Scientist: The target is the G/U mismatch-specific uracil-DNA glycosylase from Methylobacillus: MPQQHMLVHSFPPAITPGCRVLILGSMPGKRSLEMQAYYAHPQNLFWPFITHLFNIPPESGYQERLRLLNQQHIGIWDVLKECVRTSSLDGDIEETSIVANDFSALFMQFPHIRHIFFNGSKAEQAFRRHVLKRQIIPAHLHYHKLPSTSPANASIKKEHKLAQWQQIISAIDG

The starting minibinder is: DDYDDYDDDDDDDGDFQRAIRAFARWAKRQGYSPDEIEDLLEPIIEELPPEEAMRRFRRLAAR

A model of the two together, with the target as the first chain:
């Protein structure tokens, strides 16, 4: 089969002026793009963790979950704005196609963000490579890496991932 | 990430999650790092229906 190249675009940030914490993924997965919703894969632990940590009813609709998350002073976004993906076996992002989101502009618009939490190593690596090295970013931010909520991260069991994800509660107050 | 839970399945895991962890245990025995294991799993999980993904994991782990 010939290899297919797909241009993919990430979502707008889900953030409000009162947010103190920003959680970043690298780029939405295939299911999230299909559903046009953050972390939509049924096996992704993001929403189970968030709804557990903040006592959000698990039957809440997607837009309600976003609103309640923002009420907890937490915003979400992804590091990459767009990239080209191959559709199958290689799975690789075409490096020269990568466009990162404009974080300099985001932090000017949302000056109360103090803590950045990376959902997985890929998000952290993308931010350091494509944002910190290329954009003017405030020096006061604190960076944290969390174990990825993706089902592809099989190295850490769910309860231990959740224990690390509890760090976001402390950051809201600091 | 130095923390390693591959050998300690959660009682609440479904069949899909158990297949992923079994593949990850096999891949660890073959010398793959956690990042490499995630890279192997991600396209299978994202692109295939669960039953087909489980068949793929079983074929790879049988080697």
């Amino acid at each position: 089969m010939p290899q297919q190249h797909m241009l993919v675009h990430s979502f707008p940030p889900a953030i409000t002026p009162g947010c103190r914490v920003l959680i970043l993924g690298s780029m939405p997965g295939k299911r999230s793009l299909e559903m046009q919703a953050y972390y939509a894969h049924p096996q992704n632990l993001f929403w189970p963790f968030i709804t557990h940590l903040f006592n959000i009813p698990p039957e809440s609709g997607y837009q309600e979950r976003l609103r309640l998350l923002n009420q907890q002073h937490i915003g979400i976004w992804d590091v990459l704005k767009e990239c080209v993906r191959t559709s199958s076996l290689d799975g690789d992002i075409e490096e020269t196609s990568i466009v990162a989101n404009d974080f300099s502009a985001l932090f000017m618009q949302f000056p109360h963000i103090r803590h950045i939490f990376f959902n997985g190593s890929k998000a952290e690596q993308a931010f350091r490579r494509h944002v910190l090295k290329r954009q003017i970013i405030p020096a006061h931010l604190h960076y944290h890496k969390l174990p990825s909520t993706s089902p592809a991260n099989a190295s850490i069991k769910k309860e231990h991932k959740l224990a690390q994800w509890q760090q976001i509660i402390s950051a809201i107050d600091g | 990430d130095d923390y390693d839970d591959y050998d300690d399945d959660d009682d609440d895991d479904g069949d899909f999650q158990r297949a992923i962890r079994a593949f990850a245990r096999w891949a660890k025995r073959q010398g793959y790092s956690p990042d490499e294991i995630e890279d192997l799993l991600e396209p299978i999980i994202e692109e295939l229906p669960p039953e087909e993904a489980m068949r793929r994991f079983r074929r790879l782990a049988a080697r």

Where do they meet?

Colleague: Mainly along the target's loop from S148 to K157, with K122, H41, Q43 and the region around K30 also involved. The binder contributes its acidic N-terminal loop and first two helices. All structures here are modelled, so every effect on binding is a prediction rather than a measurement.

Scientist: What happens in the first step, with L41F and E47I?

Colleague: The pair ranks lower, so the starting design remains the parent. In the binder's second helix, L41 rests against target A152 and E47 against target S88. The variant cannot be placed reliably, leaving the cause unclear.

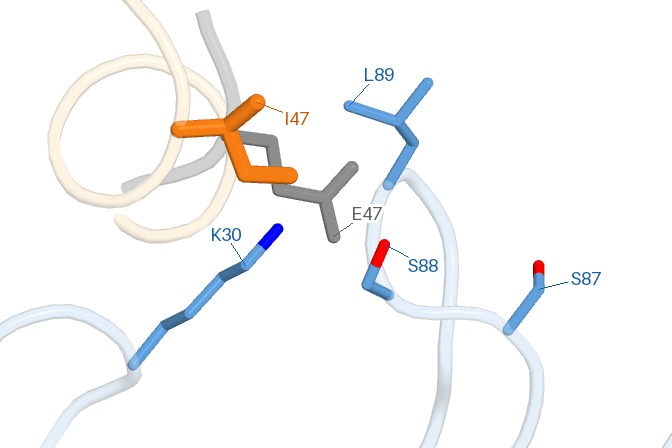
E47I near target K30, S88 and L89, with the old side chain gray, the new one orange and target residues blue. The close-ups each come from a single predicted structure, whose polar contacts are dashed; the text goes by what most predictions agree on, which may be fewer bonds.

Scientist: And I20V with P34K?

Colleague: That ranks higher and becomes the parent. In the first helix, V20 grazes target P151 and A154 as isoleucine did, while K34, in the second, keeps proline's contact with target S155. Binder R21 gains a hydrogen bond to target A154's backbone, but binder Q17 loses its bond to target Q43. The edited residues' contacts don't explain the gain.

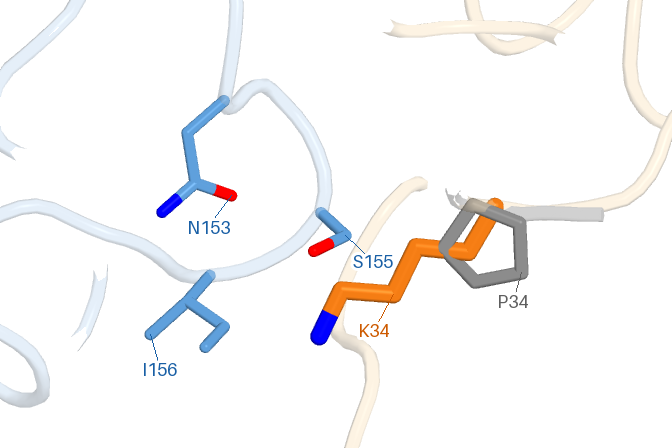
P34K beside target N153, S155 and I156.

Scientist: What about D8T and L41S?

Colleague: They rank higher, and both carry forward. The loop's T8 brushes target K157, where aspartate had no lasting contact, and S41 still meets target A152. Binder F16 now reaches target P151, and binder E38 hydrogen-bonds to target N153. A smaller residue at 41 may let the helices settle closer.

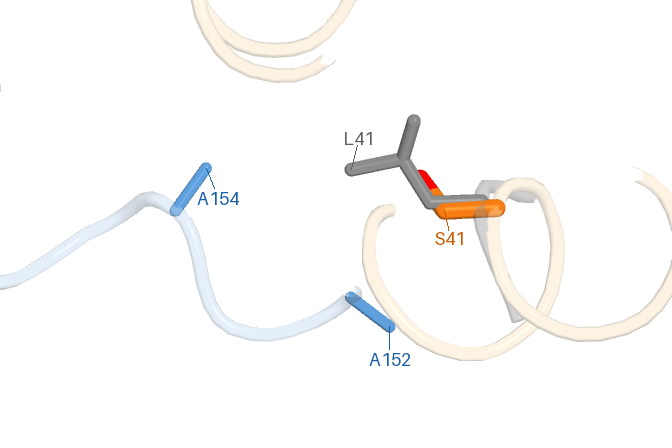
L41S with target A152 and A154.

Scientist: How do E38V and D39E fare?

Colleague: The parent stays, as this variant ranks lower. Valine keeps target A152 but cannot make glutamate's hydrogen bond to target N153. E39 loses aspartate's salt bridge to target K122 despite having the same charge, so side-chain length may matter.

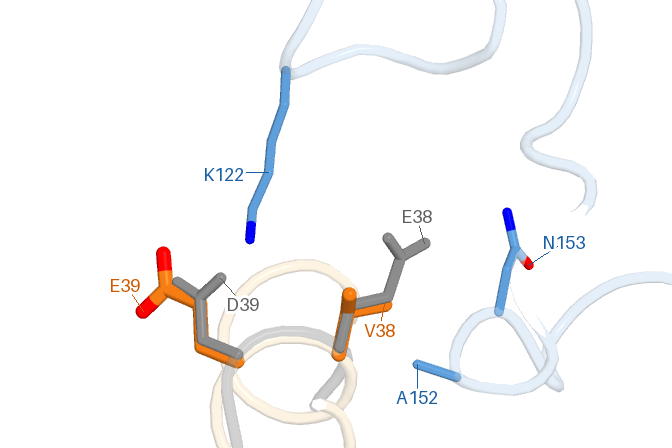
E38V and D39E near target K122, A152 and N153.

Scientist: Next, R21G with I45R?

Colleague: It ranks far lower, and no dependable binding arrangement emerges. In the parent, R21 skims target A154 and I156, while I45, in the second helix, nestles against target H41, P151 and A152. Arginine may be too long and charged for that patch, and glycine may loosen the first helix.

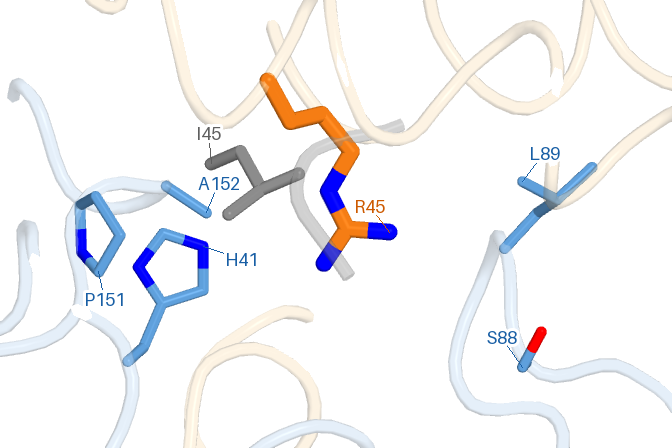
I45R with target H41, P151 and A152.

Scientist: What do I45L and E46T do?

Colleague: They rank far lower, with the binder's placement uncertain. The parent's E46 lies against target G29 and hydrogen-bonds to the backbone of target K30 and R31, which threonine may be too short to reach. Leucine keeps position 45 hydrophobic but branches differently. Either edit could be responsible.

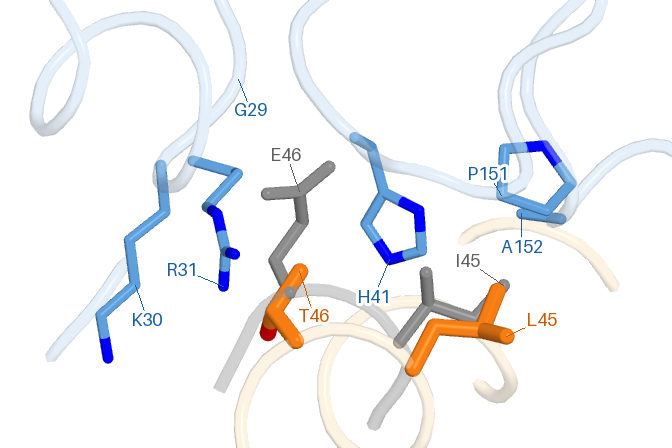
I45L and E46T among target G29, K30, R31, H41, P151 and A152.

Scientist: And E38Y with L40M?

Colleague: This step ranks higher, giving a new parent. Y38 keeps target A152 and N153, extends to target K122, S148 and S150, and hydrogen-bonds to S148 instead of N153. Position 40 stays off the target with either side chain, so the broad aromatic ring is the likelier contributor.

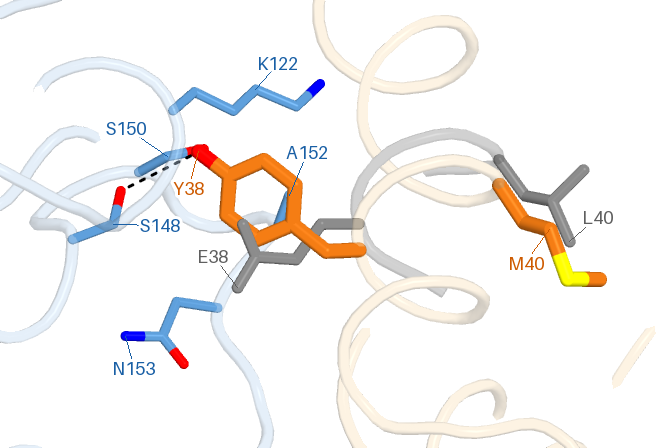
E38Y and L40M, with target K122, S148, S150, A152 and N153.

Scientist: How about F16M and E47T?

Colleague: Far lower is where they rank. In the first helix, F16 spans target Q43 and P151, whereas methionine keeps only Q43. T47 loses glutamate's salt bridge to target K30 and only grazes that area. Binder D10 also comes near target E159, where like charges may repel.

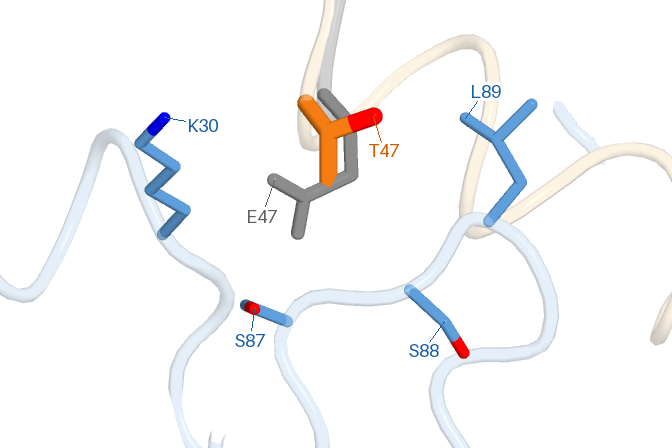
E47T near target K30, S88 and L89.

Scientist: What comes of Y6W with Y38F?

Colleague: It ranks about level with the parent, which is kept. In the loop, W6 retains target S155 but loses tyrosine's contact with target A154. F38 touches the same residues as Y38 without the bond to target S148. That suggests the ring matters more than the hydroxyl, though the edits could offset each other.

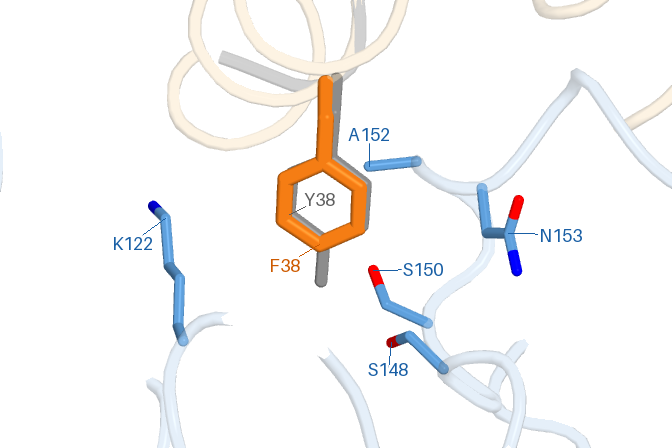
Y38F among target K122, S148, S150, A152 and N153.

Scientist: And Y6R with P49F?

Colleague: The design ranks far lower and has no trustworthy placement. The parent's Y6 covers target A154 and S155, and P49, just past the second helix, brushes target R31. Losing the flat ring or the rigid proline could each be costly.

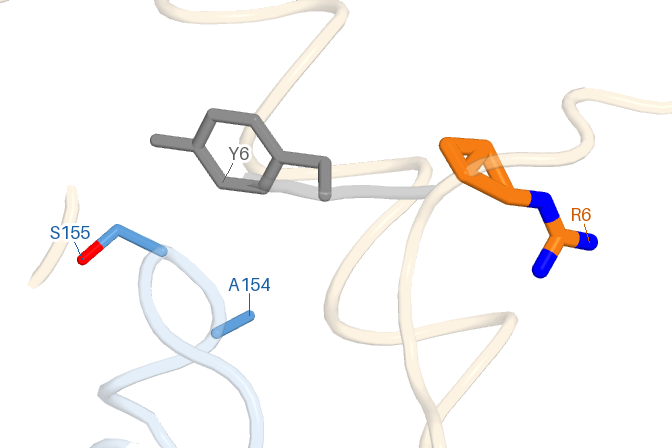
Y6R beside target A154 and S155, with the variant laid onto the earlier design's pose.

Scientist: What about D9P, Q17F, D35Q and R63Q together?

Colleague: They rank higher, and all join the parent. Position 9, previously unengaged, now hydrogen-bonds through its backbone to target K157; proline may steady the loop. F17 rests on target A154, a nonpolar partner, where glutamine only skimmed target Q43. Q35 comes within touching distance of target S121 and K122, while the terminal residue stays clear. Binder D13 also gains a bond to target K158's backbone. No single edit can take the credit.

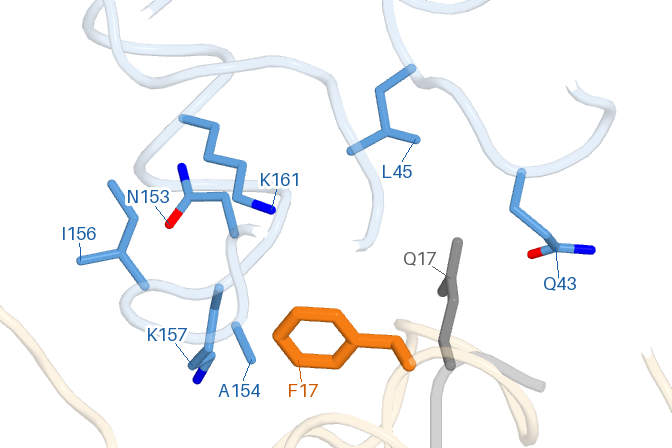
Q17F near target Q43, N153, A154 and K157.

Scientist: How does F16M do alongside E47D?

Colleague: The combination ranks far lower. D47 forms a salt bridge with target K30, which this parent's glutamate only grazes, but M16 again loses target P151. That recurring loss points toward position 16, although neither step tests F16M alone.

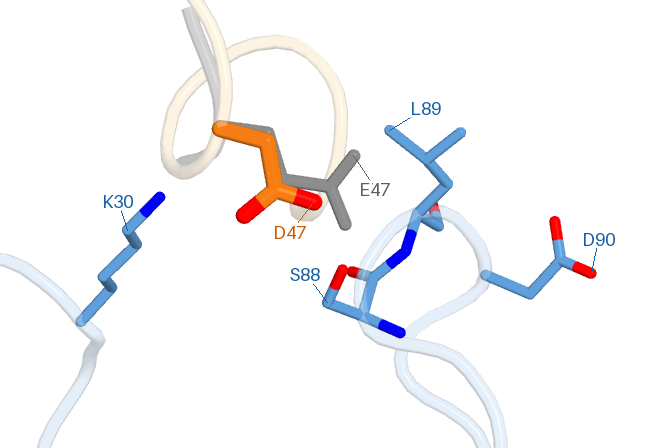
E47D with target K30, S88, L89 and D90.

Scientist: And F16D with I45S?

Colleague: These rank far lower, and the model cannot settle on a complex. Both parent side chains lie against target P151. Small polar replacements probably strip away the hydrophobic cover over that ring.

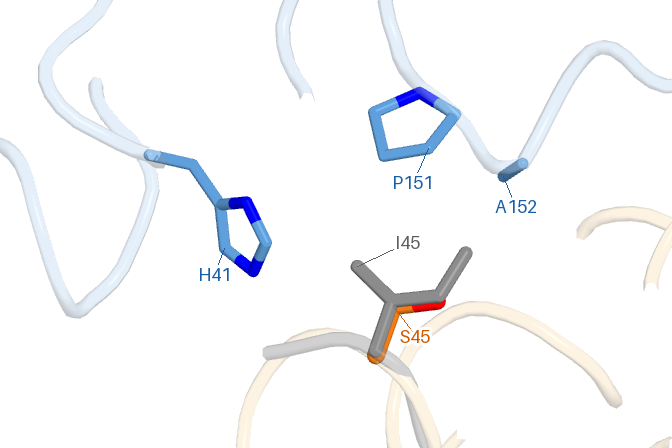
I45S near target H41, P151 and A152, with the variant laid onto the earlier design's pose.

Scientist: What follows from F16I and Y38E?

Colleague: A lower rank. I16 holds target Q43 but misses P151, so hydrophobicity alone seems insufficient there. E38 regains its bond to target N153 but gives up the ring's contacts with target K122, S148 and S150.

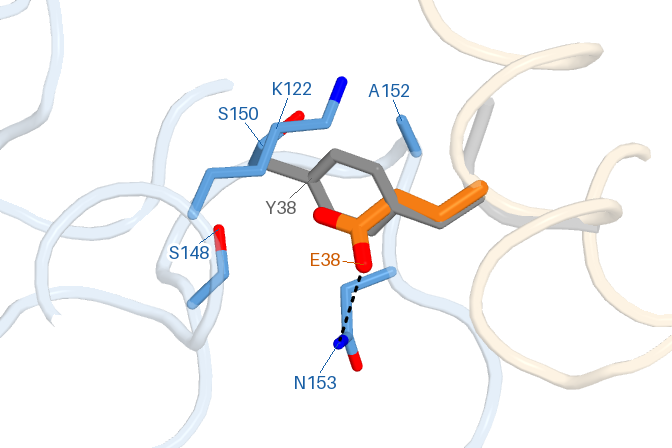
Y38E among target K122, S148, S150, A152 and N153.

Scientist: How about P9Y with E47N?

Colleague: The pair ranks lower. N47 trades a glancing contact with target K30 for contact with target L89 and a bond to its backbone. Y9, however, loses the backbone bond to target K157, which may outweigh that gain.

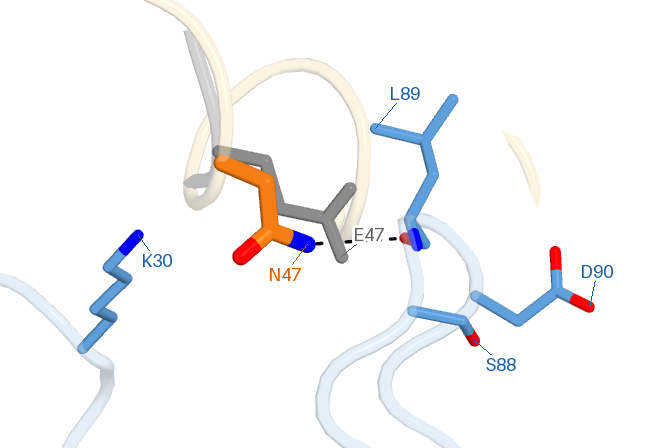
E47N beside target K30, S88, L89 and D90.

Scientist: And Y6W, R21K, E42A and P50A?

Colleague: Together they rank lower. W6 keeps target A154 and S155, but K21 loses arginine's bond to target A154's backbone. A42, in the second helix, cannot form glutamate's salt bridge with target K122, and A50, in the third, loses a faint contact with target R31. Binder P9 and D13 also lose their hydrogen bonds. The missing polar contacts plausibly explain the drop.

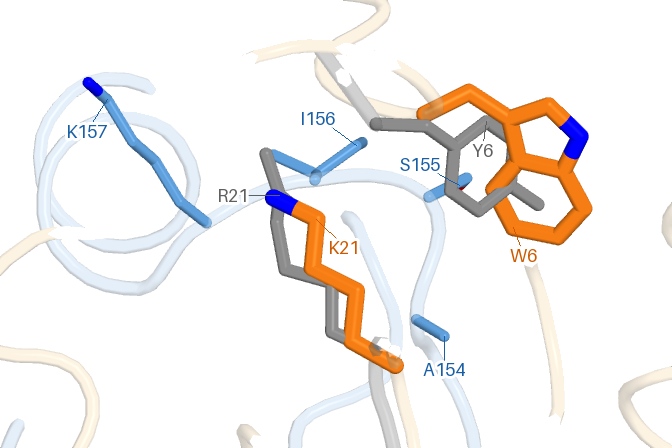
Y6W and R21K along target A154, S155, I156 and K157.

Scientist: Which design is best overall?

Colleague: The last parent, which ranks far higher than the start and has a confidently predicted interface. It carries D8T, D9P, Q17F, I20V, P34K, D35Q, E38Y, L40M, L41S and R63Q: DDYDDYDTPDDDDGDFFRAVRAFARWAKRQGYSKQEIYDMSEPIIEELPPEEAMRRFRRLAAQ

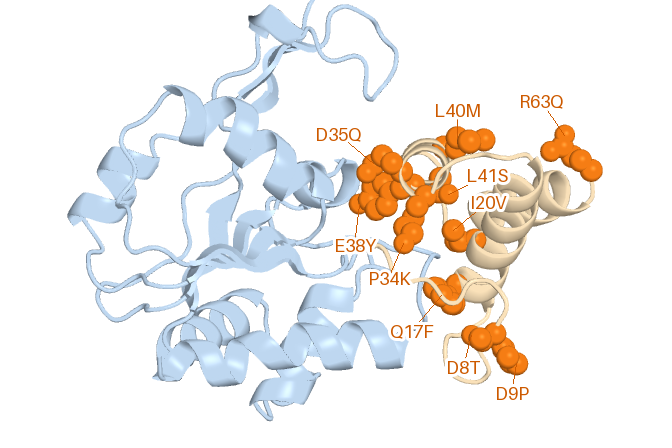
The final complex, with the target pale blue, the binder pale orange and side chains that differ from the start as orange spheres.

Scientist: So what does this target want from a binder?

Colleague: The predictions favor close cover of the target's S148 to K157 loop, though edits always came in groups, so individual roles are inferred. On the binder, that means phenylalanine at 16 and isoleucine at 45 over target P151, an aromatic ring at 38 toward target S148 and S150, and rings at 6 and 17 near target A154. A small residue suits 41.

Around that core, they favor binder D39 and E42 pairing with target K122, binder R21 and E46 bonding to the target's backbone, and binder P9 beside target K157. They disfavor replacing F16 or I45, even with other hydrophobic residues, removing the ring at 6 or 38, and giving up those polar contacts for new ones at the edge.